# Reading a nanobody interface with Dirigent protein 3

A tryptophan on one strand of Dirigent protein 3, from Arabidopsis thaliana, marked the hydrophobic patch where a designed nanobody rested the tip of its CDR3 loop. The nanobody's CDR1 and CDR2 met another stretch of this target, where a strand ran into a loop.

Target sequence: GKNGEDFARTINRKHLGLGKKEKLTHLRVYWHDIVTGRNPSSIRIQGPVAKYSSSSYFGSITMIDNALTLDVPINSTVVGQAQGMYVGAAQKEIGLLMAMNLAFKTGKYNGSTITILGRNTVMSKVREMPVVGGSGMFRFARGYVEARTKLFDMKTGDATVESNCYILHY

Starting nanobody: DVQLVESGGGLVQAGGSLRLSCAASGFTFSLEVVYWGRQAPGKGREWVSDISVPGGITYYASSVKGRFTISRDNAKNTLYLQMNNLKPEDTALYYCVKRSQGAFSPEIDVWGQGTQVTVSS

The two are predicted to dock like this:
């Protein structure tokens, strides 16, 4: 082909479903952060910067593969996984960058994802984080997630978080 | 489960020295915040000394600076406190403390059982 210019073409929007009316989908899932113990779902891979080790945790990185369930108990029906990381991103407070995909494994959304990239002010009662995209049935998605902690274990640090996702997609 | 086992306490004369150890298990010690606290009789818990997670930067309460030295051995999962020139006011139960920070929850501290340090005049 010609010098690289053949890599791009305008295509019909209908080929990717953009001719359909946009819909608003509400999902409620329970996100389970298992921080310690023998089988943690959250694993720190980078410690905080030394200056911030006992304060804001700036520079820390924790990888996650957290179960998403239909109900509050961790042993309830698993519908997907939240996979990604949370990062200590503030110096003067505990403020996290959340970068994760909610990967759905059941129902009509099996194999689809939504992508969250947002700020989490850990001490807030409700944390709002953008949905910046998705895959599969959520291609071209945008929206937000409201996250509310429902259970917190003071001994372990484990948490169960009600996640209400409001997703605009085709 | 997180376990923190302190040792090395005892009875010592003023001006003496003790070395405390904290054996840690149940977590990745080299990536987590672990520090020394103490509780004197009739008083609340007090932060004593902290060390950066990789090591190398140390912090001390003003009452112990110059006399106490914190260190960590990440290969042995052990936190240390070298206490020199001990004073009667250092008499306390000394605790090794792990601080946990999750995504959607407040910080928590997990405390060991402590090791008693008693400094006589």
């Amino acid at each position: 082909g010609k010098n690289g210019e053949d890599f791009a073409r305008t295509i019909n929007r209908k080929h990717l479903g953009l001719g359909k009316k946009e819909k608003l989908t509400h999902l409620r899932v329970y996100w389970h952060d298992i921080v310690t113990g023998r089988n943690p779902s959250s694993i720190r891979i980078q410690g905080p910067v030394a200056k911030y080790s006992s304060s804001s945790y700036f520079g820390s990185i924790t990888m996650i593969d957290n179960a998403l369930t239909l109900d509050v108990p961790i042993n309830s029906t698993v519908v997907g996984q939240a996979q990604g990381m949370y990062v200590g991103a503030a110096q003067k407070e505990i403020g996290l960058l959340m970068a994760m995909n909610l990967a759905f494994k059941t129902g009509k959304y099996n194999g689809s994802t939504i992508t969250i990239l947002g700020r989490n002010t850990v001490m807030s009662k409700v944390r709002e984080m953008p949905v910046v995209g998705g895959s599969g049935m959520f291609r071209f998605a945008r929206g937000y997630v409201e996250a509310r902690t429902k259970l917190f274990d003071m001994k372990t640090g484990d948490a169960t978080v009600e996640s209400n996702c409001y997703i605009l997609h085709y | 489960d997180v376990q923190l086992v302190e040792s090395g306490g005892g009875l010592v004369q003023a001006g003496g020295s003790l070395r405390l150890s904290c054996a840690a298990s149940g977590f990745t010690f080299s990536l987590e915040v672990v520090y020394w606290g103490r509780q004197a009789p009739g008083k609340g818990r007090e932060w004593v000394s902290d060390i950066s997670v990789p090591g190398g930067i140390t912090y001390y309460a003003s009452s112990v600076k110059g006399r106490f030295t914190i260190s960590r051995d990440n290969a042995k999962n052990t936190l240390y406190l070298q206490m020199n020139n001990l004073k009667p006011e250092d008499t306390a139960l000394y605790y090794c403390v792990k601080r946990s920070q999750g995504a959607f929850s407040p910080e928590i501290d997990v405390w060991g059982q402590g090791t008693q340090v008693t400094v006589s005049s």

Every statement about binding here is a prediction from a modeled interface, with structures and outcomes alike computed rather than measured. Each mutant was made from, and compared with, the best design so far, called the incumbent. Numbering is sequential along each chain and follows no antibody scheme.

## CDR2 and the flanks of CDR3

The first mutant carried I57Y in CDR2, and its predicted binding was weaker. The tyrosine lay against target Ala50, as the isoleucine had, so the larger ring found no new partner. Elsewhere, binder Val53 and Phe104 lost backbone hydrogen bonds to target Ser53 and Arg127, respectively, which may explain the decline.

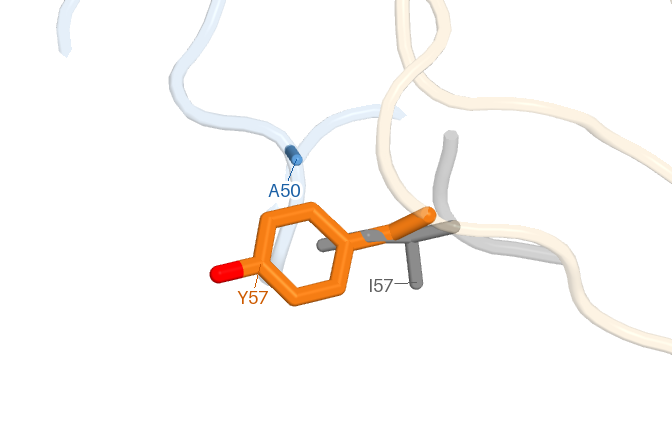
The I57Y edit beside target Ala50, with the old side chain in gray, the new one in orange and target residues in blue. Here and below, any dashes link polar atoms that lie close in one sampled model; the discussion ignores those that don't recur across predictions.

Together, V53W in CDR2 and E107K and I108V in CDR3 were predicted to diminish binding greatly. The tryptophan left target Pro48 and Ser53 for Gln46 and Gly47. The lysine traded a hydrogen bond with target Tyr57 for bonds to the backbone of Ser54 and Ser55. The shorter valine kept target Phe152 but no longer reached Met154, Thr156 or Gly157. Any of these changes could have contributed.

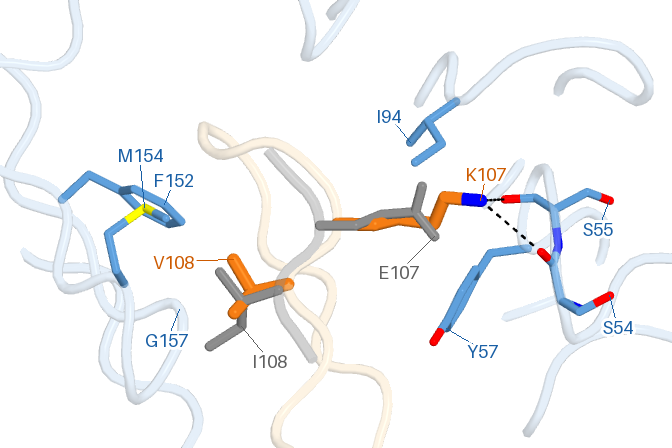
E107K and I108V with target Ser54, Ser55, Tyr57, Ile94, Phe152 and Met154.

With G56S and I57Y in CDR2 and S100I in CDR3, predicted binding was stronger, and this mutant became the incumbent. Binder Ile100 rested against target Thr36, where the serine had made no steady contact. Binder Ser56 only grazed target Ala50, while the new tyrosine spanned Ala50 and Lys51. Since I57Y alone had been unfavorable, the gain probably depended on one or both of its companions.

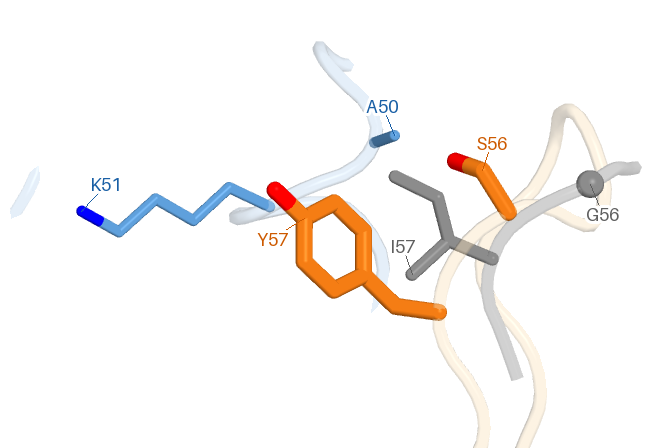
I57Y and G56S near target Ala50 and Lys51.

Pairing Y57K with the CDR3 edit S105R left predicted binding about the same, so the incumbent stayed. The arginine formed a salt bridge with target Asp33 and hydrogen bonds to the backbone of Asp33 and Gly157. The lysine kept target Lys51 but lost Ala50. The edits may have offset each other, or the new bonds may only have repaid the cost of stripping water from charged groups.

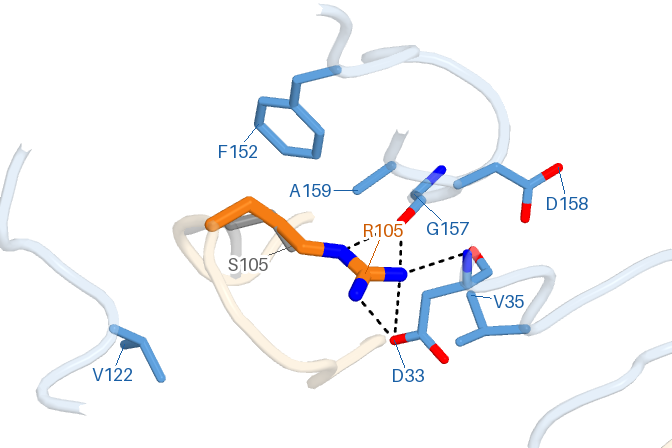
S105R among target Asp33, Phe152, Gly157 and Ala159.

## The base of CDR3 and target Tyr57

The combination of Y57N and R99P was predicted to destabilize the complex severely. At the base of CDR3, binder Arg99 had bonded to the backbone of target Ser54. Proline lost that link, although its own backbone accepted a hydrogen bond from target Tyr57. In CDR2, the asparagine fell short of target Lys51, and binder Val53 came away from target Pro48 and Ser53.

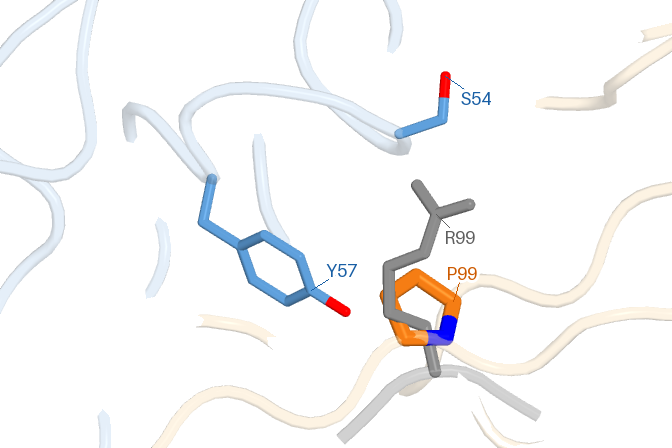
R99P beside target Ser54 and Tyr57.

R99L, made alone, gave much weaker predicted binding. Leucine touched target Ser54 and Tyr57, but its side chain could not replace the arginine's hydrogen bond, and binder Val53 again lost its contact with target Pro48 and its bond to Ser53. This isolated edit suggested that position 99, facing serine and tyrosine hydroxyls, suited a polar side chain.

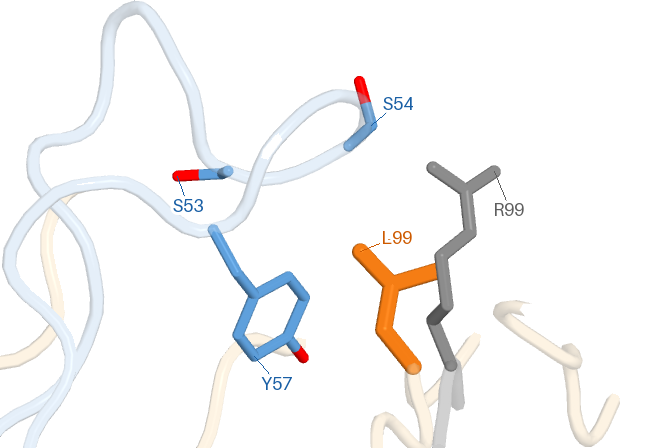
R99L with target Ser53, Ser54 and Tyr57.

P54D in CDR2 and E107L in CDR3 were jointly predicted to boost binding, and both were carried forward. Binder Leu107 gave up the glutamate's hydrogen bond to target Tyr57 and instead nestled against that residue and Ile94. Binder Asp54 touched target Ala50 more lightly than the proline had. Matching a leucine to an aromatic and aliphatic surface was a plausible benefit, though neither edit was tested alone.

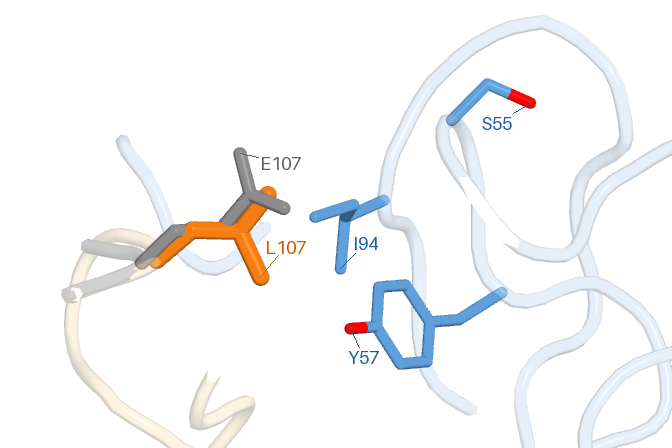
E107L next to target Ser55, Tyr57 and Ile94.

## The target's Arg44 strand and Ala50 loop

A mutant bearing V53T, Y57I and Q101L showed essentially unchanged predicted binding and was set aside. In CDR3, binder Leu101 lacked the glutamine's side-chain hydrogen bond to target Arg44, but bonded to it through the backbone and stayed against Tyr57 and Ile94. The isoleucine preserved contact with target Ala50 and Lys51, and the threonine kept Pro48 while losing the bond to Ser53. The edited positions thus retained most of their partners.

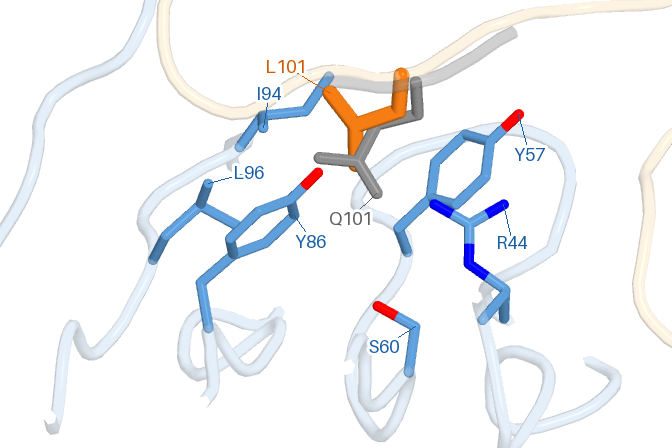
Q101L among target Arg44, Tyr57, Ser60 and Ile94.

The single edit Y57S was predicted to diminish binding. Where the tyrosine had covered target Ala50 and Lys51, the small serine merely brushed Ala50. Binder Leu31 and Val53 also lost contacts along target Gln46 to Pro48. Serine was probably too short to support this edge of the interface.

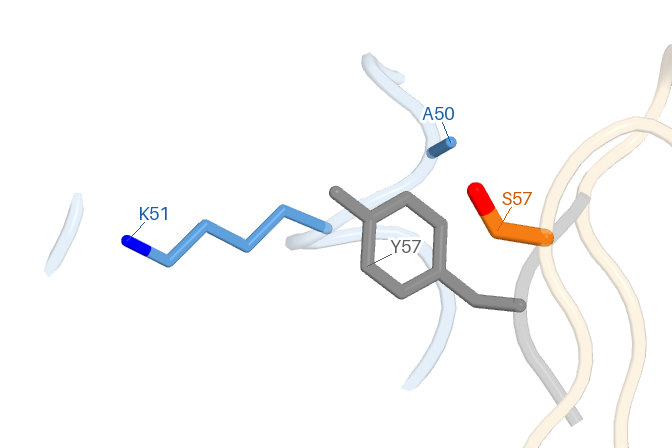
Y57S beside target Ala50 and Lys51.

Predicted binding held about level with Y57N, Q101L and I108V, and the incumbent remained. The asparagine still met target Ala50, and the leucine again bonded to target Arg44 through its backbone. The valine retained target Phe152 but gave up the loop from Met154 to Gly157. The contacts did not explain why that loss carried no net cost.

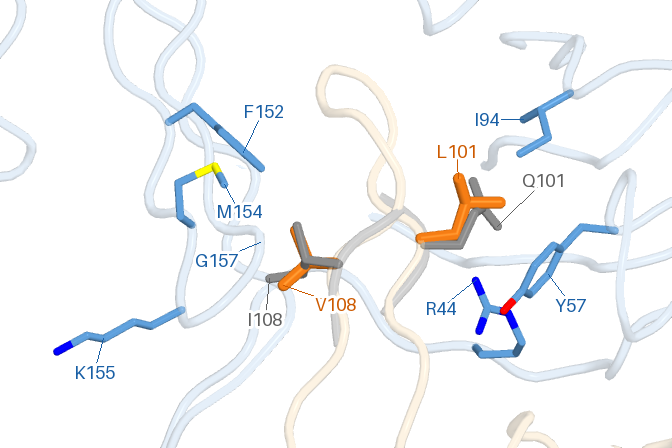
Q101L and I108V with target Arg44, Tyr57, Ile94, Phe152 and Met154.

## From the tip of CDR3 back to CDR2

For V53L, Y57F and A103Y together, predicted binding was far weaker. At the CDR3 tip, binder Ala103 had fitted against target Trp31 and Tyr86. Tyrosine reached new partners, including target Val35, Arg44, Thr62 and Leu96, but lost Trp31 and a backbone hydrogen bond to Asp33. The edited CDR2 residues meanwhile let go of target Pro48, Lys51 and Ser53. Added bulk may have shifted the nanobody, though no single edit could be blamed.

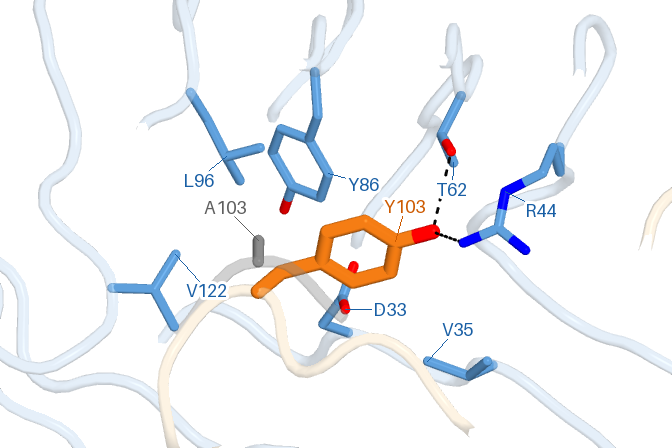
A103Y among target Asp33, Val35, Arg44, Thr62, Tyr86 and Leu96.

The charge reversal R99E was predicted to stabilize the complex slightly, and it joined the incumbent. By this stage the arginine had only leaned on target Tyr57, whereas the glutamate formed a hydrogen bond with it. Both charges fared much better than leucine, so the ability to make polar contacts probably mattered more than the sign of the charge. Contacts lost at binder Ala103 and Phe104 may have limited the gain.

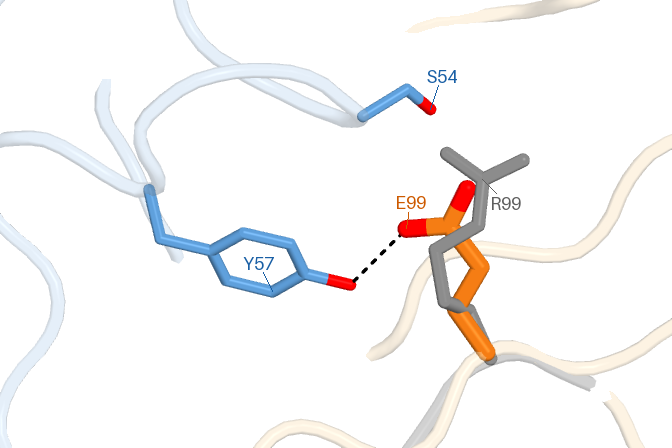
R99E next to target Ser54 and Tyr57.

Y57I alone made no appreciable difference to predicted binding, and the tyrosine stayed. Either side chain covered target Ala50 and Lys51. Isoleucine had been preferred to tyrosine in the starting design, a reminder that the effect of an edit can depend on the surrounding sequence.

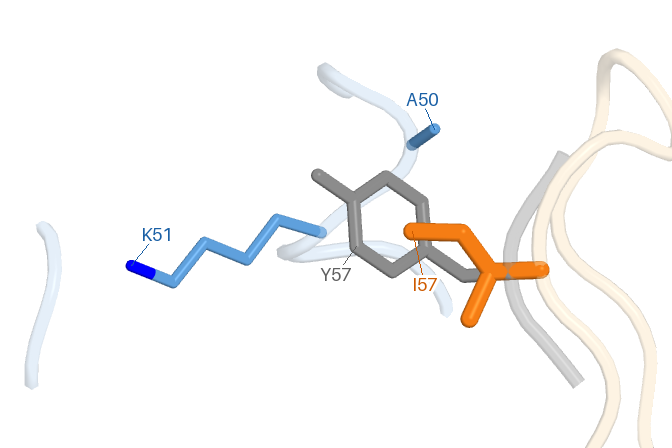
Y57I with target Ala50 and Lys51.

## CDR1 and the two sides of CDR3

E32Y in CDR1, with I100D and G102L in CDR3, was predicted to destabilize the complex drastically. No reliable bound arrangement emerged, so only the old contacts offered clues. Binder Glu32 had formed a salt bridge with target Arg44, and binder Ile100 had lain against target Val35 and Thr36. The glycine had skimmed target Asp33, Val35, Tyr86, Leu96 and Val122. A lost ion pair, a charge beside nonpolar groups and crowding were all possible causes.

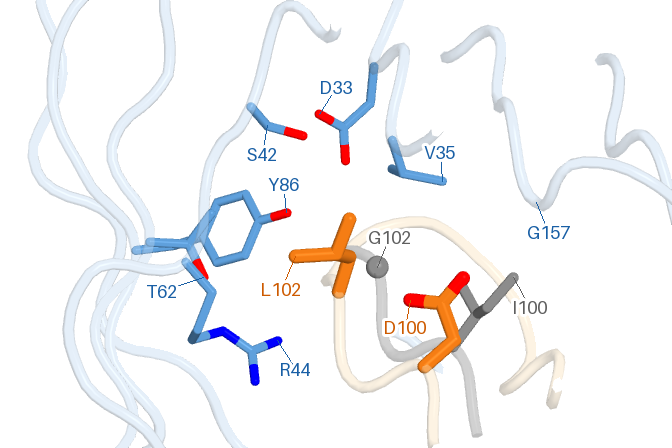
G102L and I100D with target Asp33, Val35, Arg44 and Tyr86.

Combining V53T, Q101L and I108T led to weaker predicted binding. Binder Thr53 kept the valine's contacts, and Leu101 held target Arg44 through its backbone. Binder Thr108 stayed on target Phe152 and bonded to the backbone of Met154, but lost the isoleucine's broad contact with that loop. Because the other edits had appeared in a neutral mutant, I108T was the likeliest cause, though an unproven one.

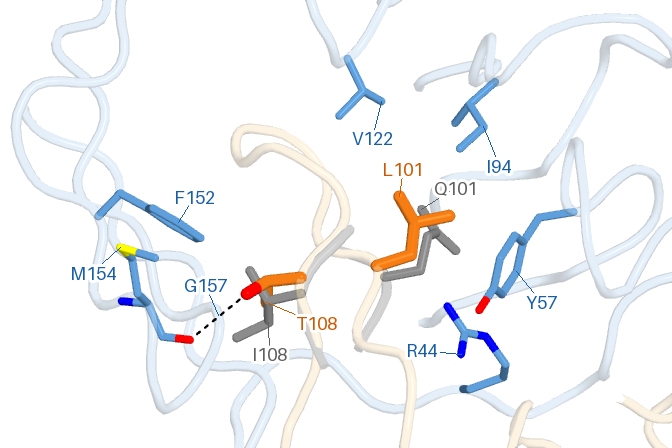
Q101L and I108T near target Arg44, Tyr57, Ile94, Phe152 and Met154.

The set V53L, E99R and Q101L was predicted to diminish binding. Restoring arginine exchanged the hydrogen bond to target Tyr57 for one to the backbone of Ser54, reversing a slightly favorable edit. Binder Leu53 reached target Gly47 and Pro48 but lost the bond to Ser53, which may have added to the cost. Binder Leu101 made the same contacts as in earlier mutants.

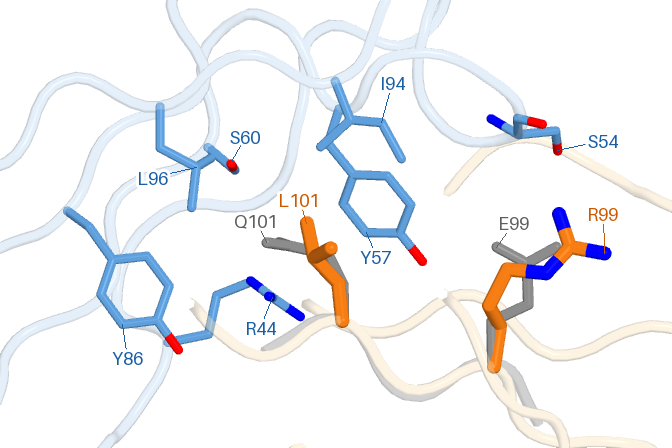
Q101L and E99R among target Arg44, Ser54, Tyr57 and Ile94.

With I100Q alone, predicted binding was slightly weaker. Glutamine kept target Val35 but lost Thr36, while the CDR3 tip regained some contacts. A branched nonpolar side chain appeared to suit the methyl groups of this target pair a little better than a flexible amide did.

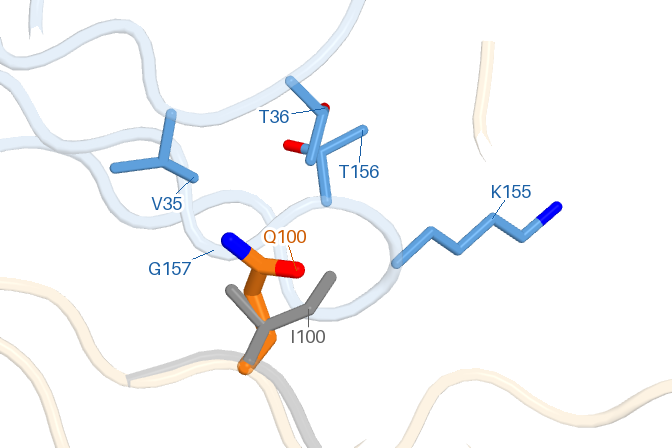
I100Q with target Val35, Thr36, Lys155, Thr156 and Gly157.

A mutant with Y57N, Q101I and I108F was predicted to diminish binding sharply. Binder Ile101 made no hydrogen bond to target Arg44, a link that both glutamine and leucine had supported. The asparagine only grazed target Ala50 and Lys51, and binder Val53 lost target Pro48 and Ser53. Binder Phe108 met the same residues as the isoleucine had, so its contacts did not reveal its share of the result.

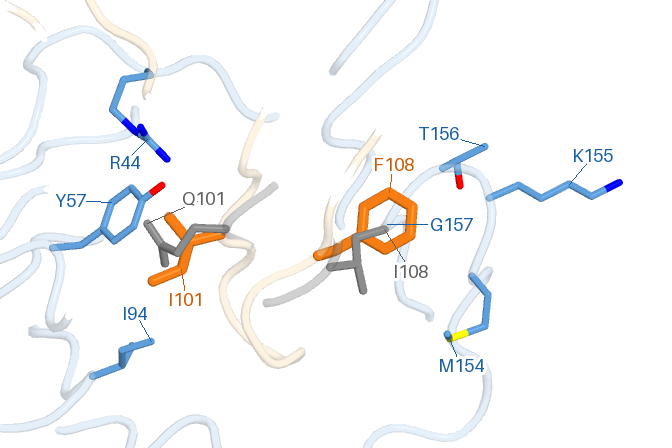
I108F and Q101I with target Arg44, Tyr57, Ile94 and Met154 to Gly157.

## The whole interface

The best design overall carried P54D, G56S, I57Y, R99E, S100I and E107L. Its interface was modeled with confidence, and its predicted binding was far stronger than that of the start.

Final nanobody: DVQLVESGGGLVQAGGSLRLSCAASGFTFSLEVVYWGRQAPGKGREWVSDISVDGSYTYYASSVKGRFTISRDNAKNTLYLQMNNLKPEDTALYYCVKEIQGAFSPLIDVWGQGTQVTVSS

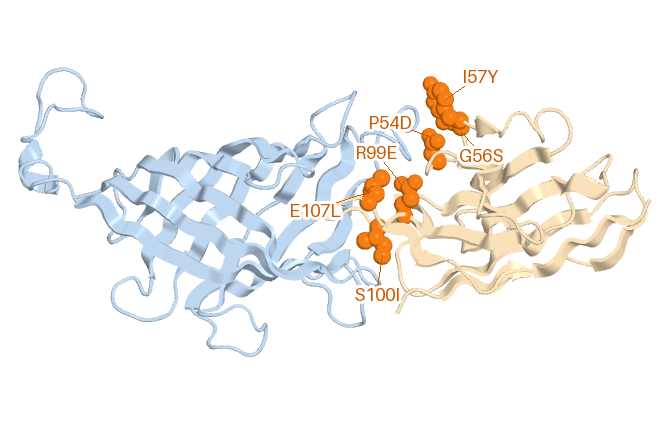
The whole final complex, with the target in pale blue, the binder in pale orange and the side chains that differ from the start as orange spheres.

CDR3 carried most of the interface. Binder Phe104 sat among target Trp31, Met98, Arg127 and Val161, and binder Pro106 against target Met123 and Phe152, though neither was varied. Around this core, the predictions favored designs with aliphatic side chains: Ile100 against target Val35 and Thr36, Leu107 against target Tyr57 and Ile94, and Ile108 along target Phe152 and the following loop, where valine was tolerated in one combination. They also favored a hydrogen-bonding side chain at binder position 99, with glutamate narrowly ahead of arginine, and glutamine or leucine at 101 with a bond to target Arg44.

Outside CDR3, the favored designs kept binder Glu32 paired with target Arg44, a compact residue at binder position 53, and enough side chain at binder position 57 to reach target Ala50 or Lys51. The predictions most clearly disfavored leucine at 99 and serine at 57 of the binder. On the less certain evidence of combined edits, they also argued against proline at 99, aspartate at 100, isoleucine at 101, threonine at 108 and added bulk at 53, 102 or 103.